Designing a nanobody against an HTH arsR-type protein

This site posed a problem of mixed chemistry. The target, an HTH arsR-type domain-containing protein from Pseudomonadota, offered a mostly helical surface on which leucine and methionine lay among arginines, lysines and a glutamate. A binder had to cover greasy side chains while accommodating charges of both signs. All structures and binding effects described here were computed, and none was measured.

Target sequence: MTRIPKEKIISASEGLRAIAHEVRLSVLCNLLNGPMCVQELMEATGAAQSNLSQHLAKMRLMGVICNEKRGQQVYYRIANPAFSELVHALQNIYCPEMCKIAVKEG

Starting nanobody: QVQLQESGGGLVQAGGSLRLSCAASGTIYSIYVMGWYRQAPGKEREFVATITSSGNTDYADSVKGRFTISRDNAKNTVYLQMNSLKPEDTAVYYCAVLALESEDSDDYDLYWGQGTQVTVSS

Residues are numbered sequentially along each chain, not by an antibody scheme. Every edit was made to the nanobody, and each mutant was built from and compared with the incumbent, the best design up to that point.

The first mutant combined Y32E in CDR1 with T50D and Y59L in CDR2. Tyr32 had rested against the target's Glu14 and Met62, Thr50 had touched target Leu61 and hydrogen-bonded to its backbone, and Tyr59 had grazed target Arg60. Computed binding went down sharply. No reliable bound arrangement emerged, so the new contacts were unknown, although placing acids beside the target's hydrophobic residues was a plausible cost.

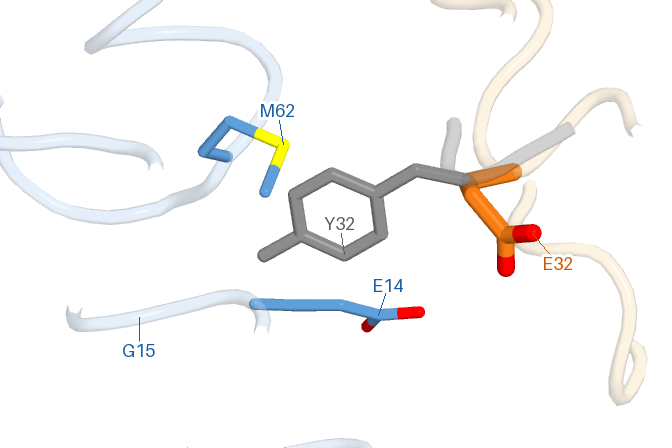
The Y32E edit near target Glu14, Gly15 and Met62, with the old side chain gray, the new one orange and the target's residues blue. Throughout, dashed lines are the polar contacts of just the one model drawn; the description keeps to bonds found in a majority of the models.

L98G, D107Y and L110V all fell in CDR3. Leu98 had lain against target Lys58, Leu61 and Met62, Asp107 had formed salt bridges with target Arg24 and Lys58, and Leu110 had touched the same lysine. The modelled interaction became much weaker, and the nanobody could not be placed with confidence. Lost hydrophobic bulk and lost charge pairing may both have contributed.

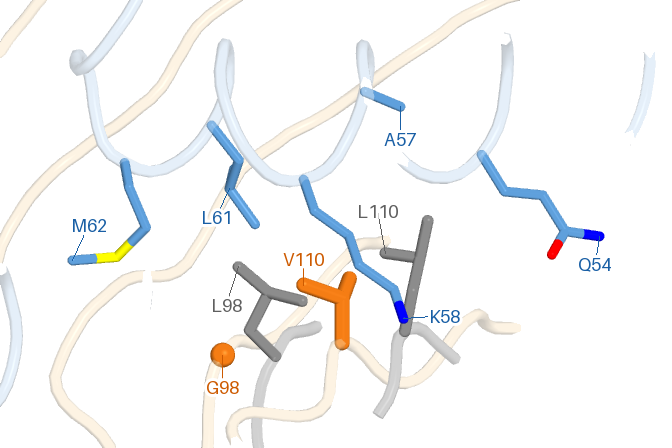
L110V and L98G beside target Gln54, Ala57, Lys58, Leu61 and Met62.

S30Y, S53N and A99G put an edit in each CDR. Ser53 had hydrogen-bonded to target Glu14, while Ser30 and Ala99 had made no lasting contact. Predicted binding was improved, and this mutant became the incumbent. Tyr30 lay against target Glu14 and hydrogen-bonded to it, Asn53 only brushed it, and the binder's Tyr108 gained contact with target Met62. Gly99 still had no steady partner. The tyrosine's longer reach was the most visible explanation, but no mutant isolated it.

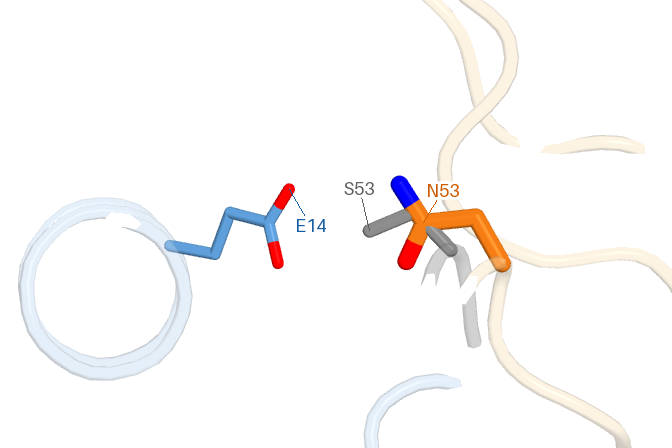
The S53N edit next to target Glu14.

Y108M replaced a CDR3 tyrosine that had touched target Arg17 and Met62 and made a backbone hydrogen bond to target Lys58. Computed binding went up, and the edit was carried forward. Met108 kept the hydrogen bond and settled against target Arg17 and Ala18. Elsewhere, the binder's Tyr32 gained packing and a hydrogen bond with target Arg17, and its Leu110 reached target Gln54. A flexible nonpolar chain probably fitted this stretch of helix better than a rigid ring.

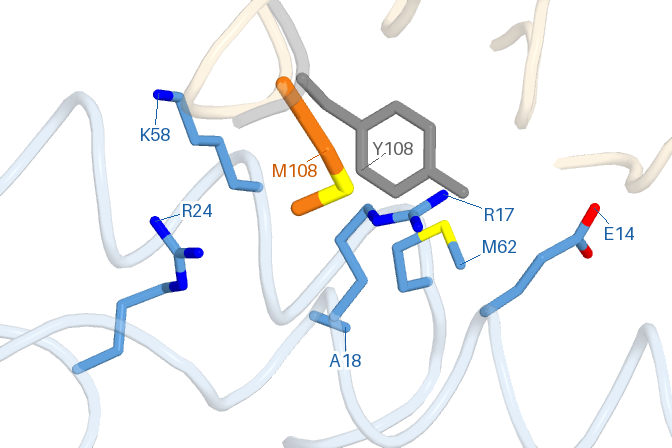
Y108M among target Glu14, Arg17, Ala18, Lys58 and Met62.

V33W in CDR1 was paired with D107Q in CDR3. Val33 had sat against target Leu61 and Met62, and Asp107 had paired with target Arg24 and Lys58. The predicted effect was strongly negative. With no dependable model of the complex, the cause could only be inferred: tryptophan may have been too large for the space, and neutral glutamine could not replace the salt bridges.

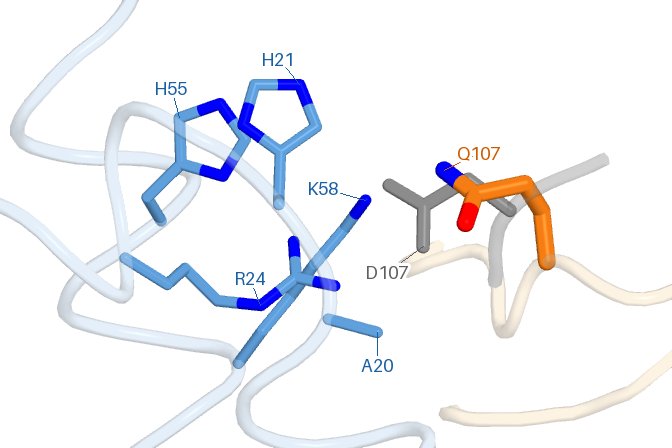
D107Q with target His21, Arg24, His55 and Lys58.

Y32R changed the CDR1 tyrosine that had contacted target Glu14, Arg17 and Met62 and hydrogen-bonded to that arginine. The modelled interaction got weaker. Arg32 formed a salt bridge with target Glu14 and still touched Met62, but no longer met Arg17. New hydrogen bonds from the binder's Glu44 and Trp112 to target Gln49 and Gln54, respectively, did not compensate. A positive charge that suited the target's glutamate was probably unwelcome beside its arginine.

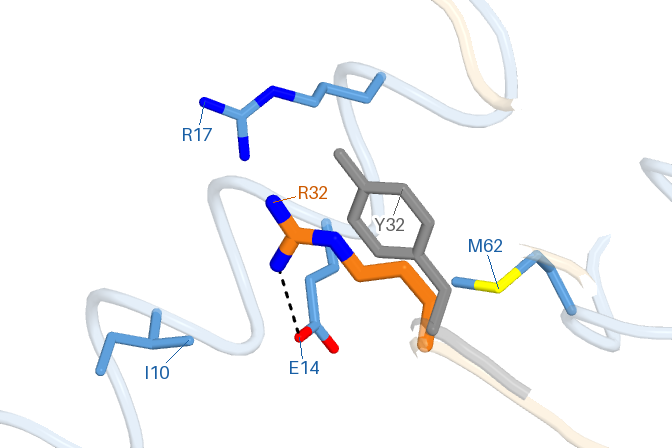
Y32R near target Ile10, Glu14, Arg17 and Met62.

Next came D58M in CDR2 with L98D in CDR3. The binder's Asp58 had made a salt bridge with target Arg60, and its Leu98 had leaned on target Lys58 and Met62. Predicted binding was greatly reduced. Met58 touched target Gly63 instead, while Asp98 paired with target Lys58 and left Met62. The binder's Met108 also shifted to target His55, giving up Arg17, Ala18 and its backbone hydrogen bond. The new ion pair apparently could not repay the lost one and the disturbed CDR3 packing.

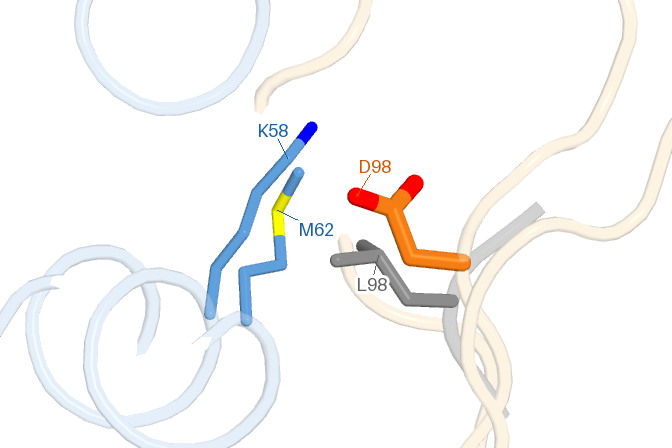
L98D beside target Lys58 and Met62.

Y32E was then made alone, again replacing the ring that had spanned target Glu14, Arg17 and Met62. Computed binding went down. Glu32 gained a salt bridge with target Arg17, but it sat close to the like charge of Glu14 and lost Met62. Since either charge had now cost predicted binding, this position between oppositely charged target residues seemed to prefer a neutral side chain.

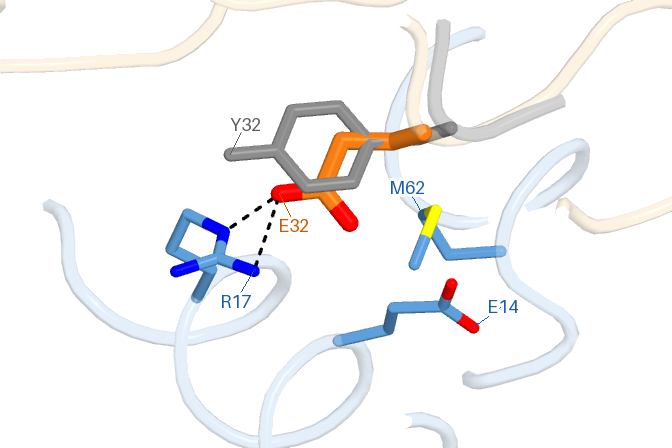
Y32E with target Glu14, Arg17 and Met62.

Y32F and V33A trimmed adjacent CDR1 residues. Tyr32 had touched target Glu14, Arg17 and Met62, with a hydrogen bond to Arg17, and Val33 had touched target Leu61 and Met62. The modelled interaction grew stronger, giving a new incumbent. Phe32 kept the ring's neighbours without the hydrogen bond, and Ala33 touched only target Leu61. The binder's Thr52 now reached target Met62 and its Asn53 hydrogen-bonded to target Glu14, while contacts with target Gln54 and Ala57 fell away. The smaller side chains may have let CDR2 settle closer.

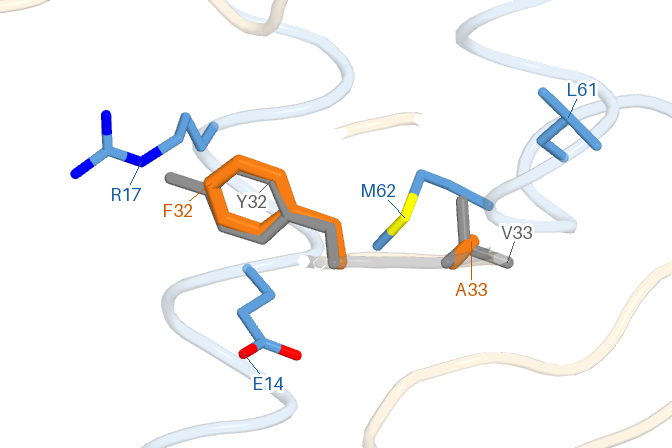
Y32F and V33A against target Glu14, Arg17, Leu61 and Met62.

D107N and M108R altered neighbours in CDR3. Asp107 had bridged target Arg24 and Lys58, and Met108 had nestled against target Arg17, Ala18 and Met62. Computed binding dropped steeply. Asn107 found no steady partner. Arg108 kept the backbone hydrogen bond and the contact with target Arg17, but lost Ala18 and Met62. Both edits made the loop more positive, which probably suited this basic part of the target poorly.

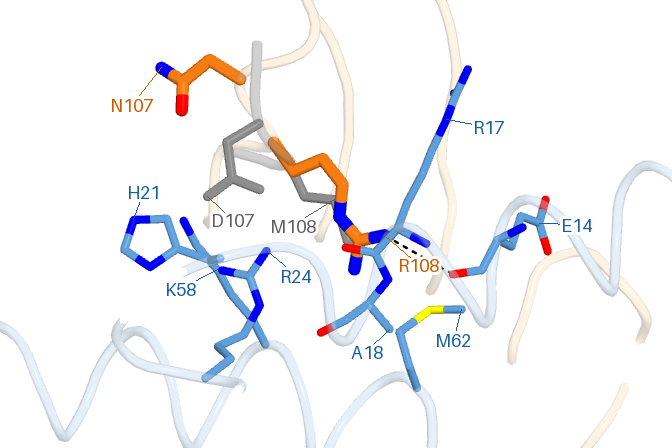
M108R and D107N near target Arg17, Ala18, Arg24, Lys58 and Met62.

N53S and S54G lay in CDR2, where Asn53 had hydrogen-bonded to target Glu14 and Ser54 had skimmed target Ser11. Predicted binding was essentially unchanged, and the incumbent stayed. Ser53 also bonded to target Glu14, and Gly54 made no lasting contact. The binder's Thr52 left target Met62 as its Leu110 regained target Gln54. Either small polar residue seemed able to serve at position 53.

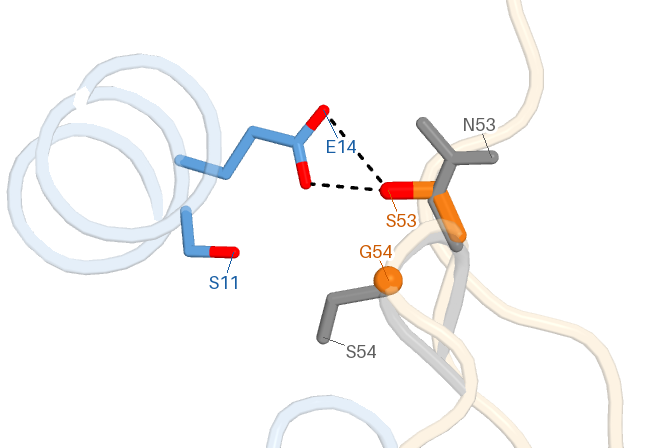
N53S and S54G beside target Ser11 and Glu14.

M108D put an acid in place of the CDR3 methionine that had covered target Arg17, Ala18 and Met62. The predicted effect was negative. Asp108 kept the backbone hydrogen bond and formed a salt bridge with target Arg17, but it no longer touched Ala18 or Met62. Nonpolar coverage here appeared to be worth more than an ion pair, whose partners must shed water to meet.

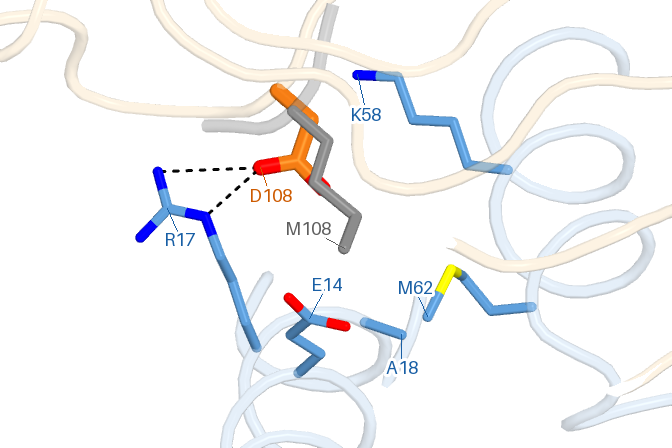
M108D among target Arg17, Ala18, Lys58 and Met62.

A96Q and D107N were made together in CDR3. Ala96 had abutted target Leu61, and Asp107 had held target Arg24 and Lys58. The modelled interaction was far weaker. Gln96 still touched target Leu61, but the binder's framework Tyr37 no longer did, and Asn107 merely grazed target Arg17. The missing salt bridges were a likely cause, although the larger glutamine may also have crowded the leucine.

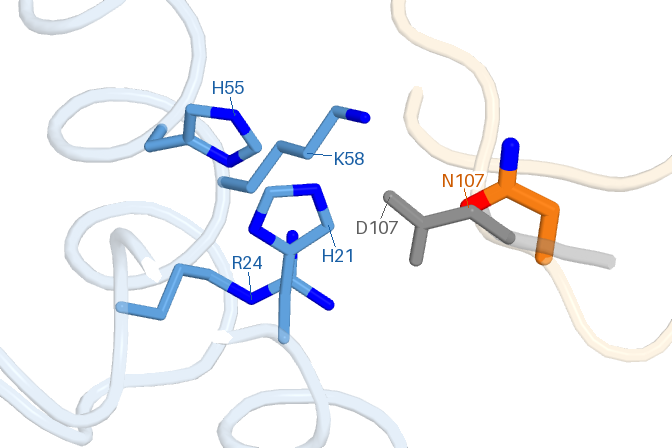
D107N with target His21, Arg24, His55 and Lys58.

T50D in CDR2 came with L100D in CDR3. Thr50 had touched target Leu61 and hydrogen-bonded to its backbone, while Leu100 had scarcely reached target Arg17. Predicted binding was reduced. Asp50 and Asp100 formed salt bridges with target Arg60 and Arg17, respectively, yet the backbone bond disappeared. So did the contacts of the binder's Tyr37, Thr52 and Asn53 with target Leu61, Met62 and Glu14. Aspartate lacks threonine's hydroxyl donor, and that loss may have loosened the surrounding fit.

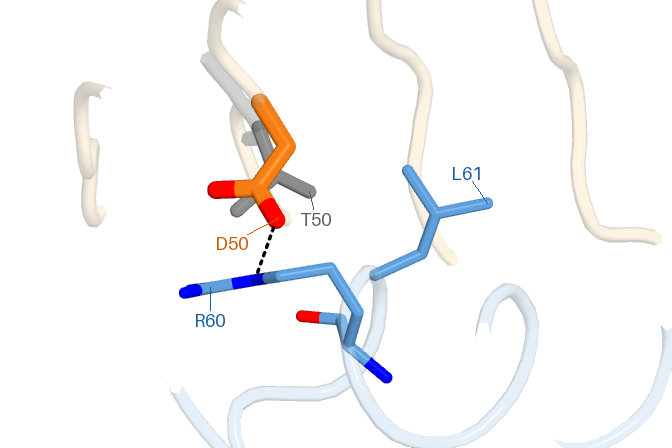
T50D next to target Arg60 and Leu61.

F32Y, S54G and M108Y restored two starting tyrosines and removed a CDR2 side chain. Phe32 had touched target Glu14, Arg17 and Met62, Ser54 had brushed target Ser11, and Met108 had touched target Arg17, Ala18 and Met62. Computed binding fell. Tyr32 traded target Arg17 for Gly15, Gly54 had no steady partner, and Tyr108 left target Met62 and hydrogen-bonded to Glu14. The binder's Tyr30 and Asn53 lost their own bonds to that glutamate, suggesting that the tyrosines had disrupted the arrangement around it.

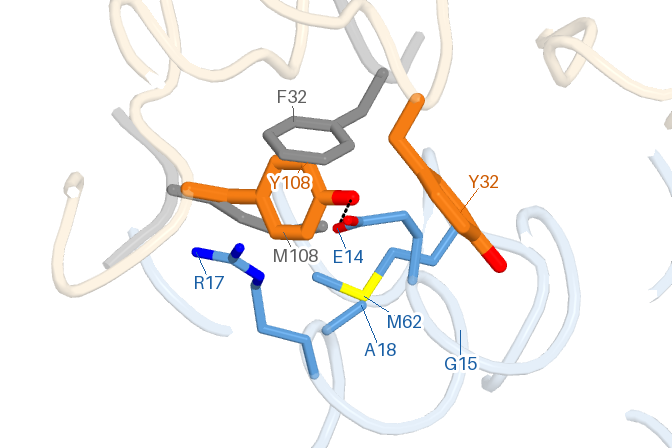
M108Y and F32Y near target Glu14, Gly15, Arg17, Ala18 and Met62.

A33V in CDR1 was combined with S54G in CDR2. Ala33 had rested on target Leu61, and Ser54 had lightly touched target Ser11. The modelled interaction weakened. Val33 reached target Met62 again and Gly54 made no lasting contact, while the binder's Thr52 lost Met62 and its Asn53 lost the bond to target Glu14. Because S54G had been tolerated alongside N53S, valine was the likelier cause, perhaps by holding CDR2 away from the target.

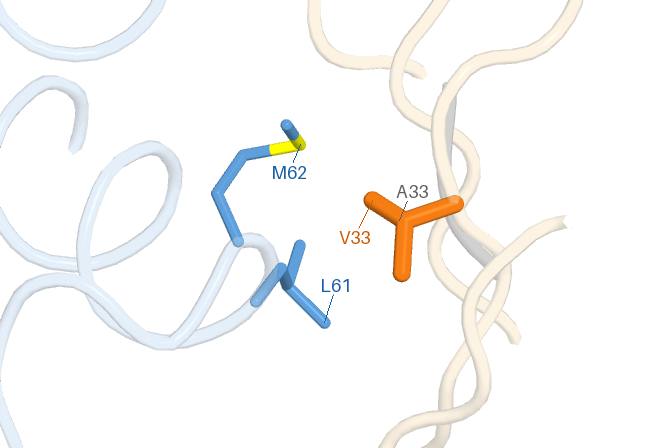
A33V against target Leu61 and Met62.

L98D on its own replaced the CDR3 leucine that had lain across target Lys58, Leu61 and Met62. The effect on predicted binding was negative. Asp98 made only glancing contact with those residues, and the binder's Asp107 lost its salt bridge with target Lys58. The leucine probably both covered the hydrophobic patch and helped hold the lysine where Asp107 could reach it.

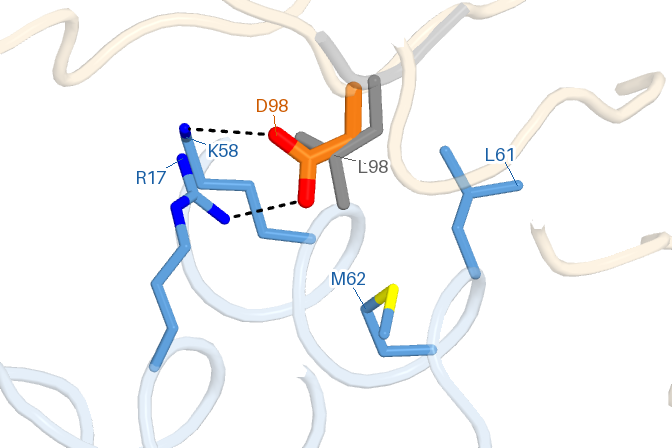
L98D with target Arg17, Lys58, Leu61 and Met62.

The best design overall was the incumbent established by Y32F and V33A, which also carried S30Y, S53N, A99G and Y108M. Its predicted binding was greatly improved over the start, and its interface was modelled with confidence.

Final nanobody: QVQLQESGGGLVQAGGSLRLSCAASGTIYYIFAMGWYRQAPGKEREFVATITNSGNTDYADSVKGRFTISRDNAKNTVYLQMNSLKPEDTAVYYCAVLGLESEDSDDMDLYWGQGTQVTVSS

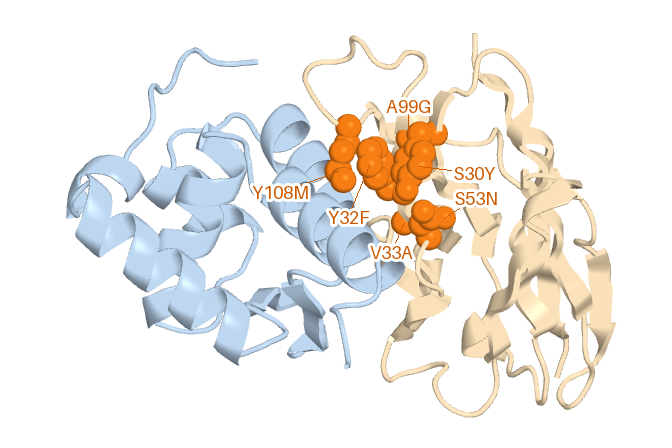
The whole final complex, with the target pale blue, the binder pale orange and the side chains that differ from the start as orange spheres.

The predictions favored an uncharged, largely nonpolar cover for target Leu61 and Met62. The binder supplied it with Leu98, Tyr37, Thr52 and small alanines at positions 33 and 96, while Thr50 added a hydrogen bond to the leucine's backbone. Along the helix bearing target Glu14, Arg17 and Ala18, they favored a neutral aromatic ring at binder position 32 and a flexible nonpolar chain at 108. Hydrogen-bond donors served the glutamate, with tyrosine at 30 and either asparagine or serine at 53.

Charge was favored at the margins of that patch. The binder's Asp107 paired with target Arg24 and Lys58, its Asp58 with target Arg60, and its framework Glu46 with target Lys69, while its Leu110 flanked target Lys58. Every mutant lacking Asp107 had much weaker predicted binding, although each carried other edits too. The predictions argued against charges at binder positions 32, 98 and 108 and, less certainly, against an acid at 50 or added bulk at 33 and 96. On this target, new salt bridges repeatedly failed to improve computed binding when they came at the expense of nonpolar contact or an existing hydrogen bond.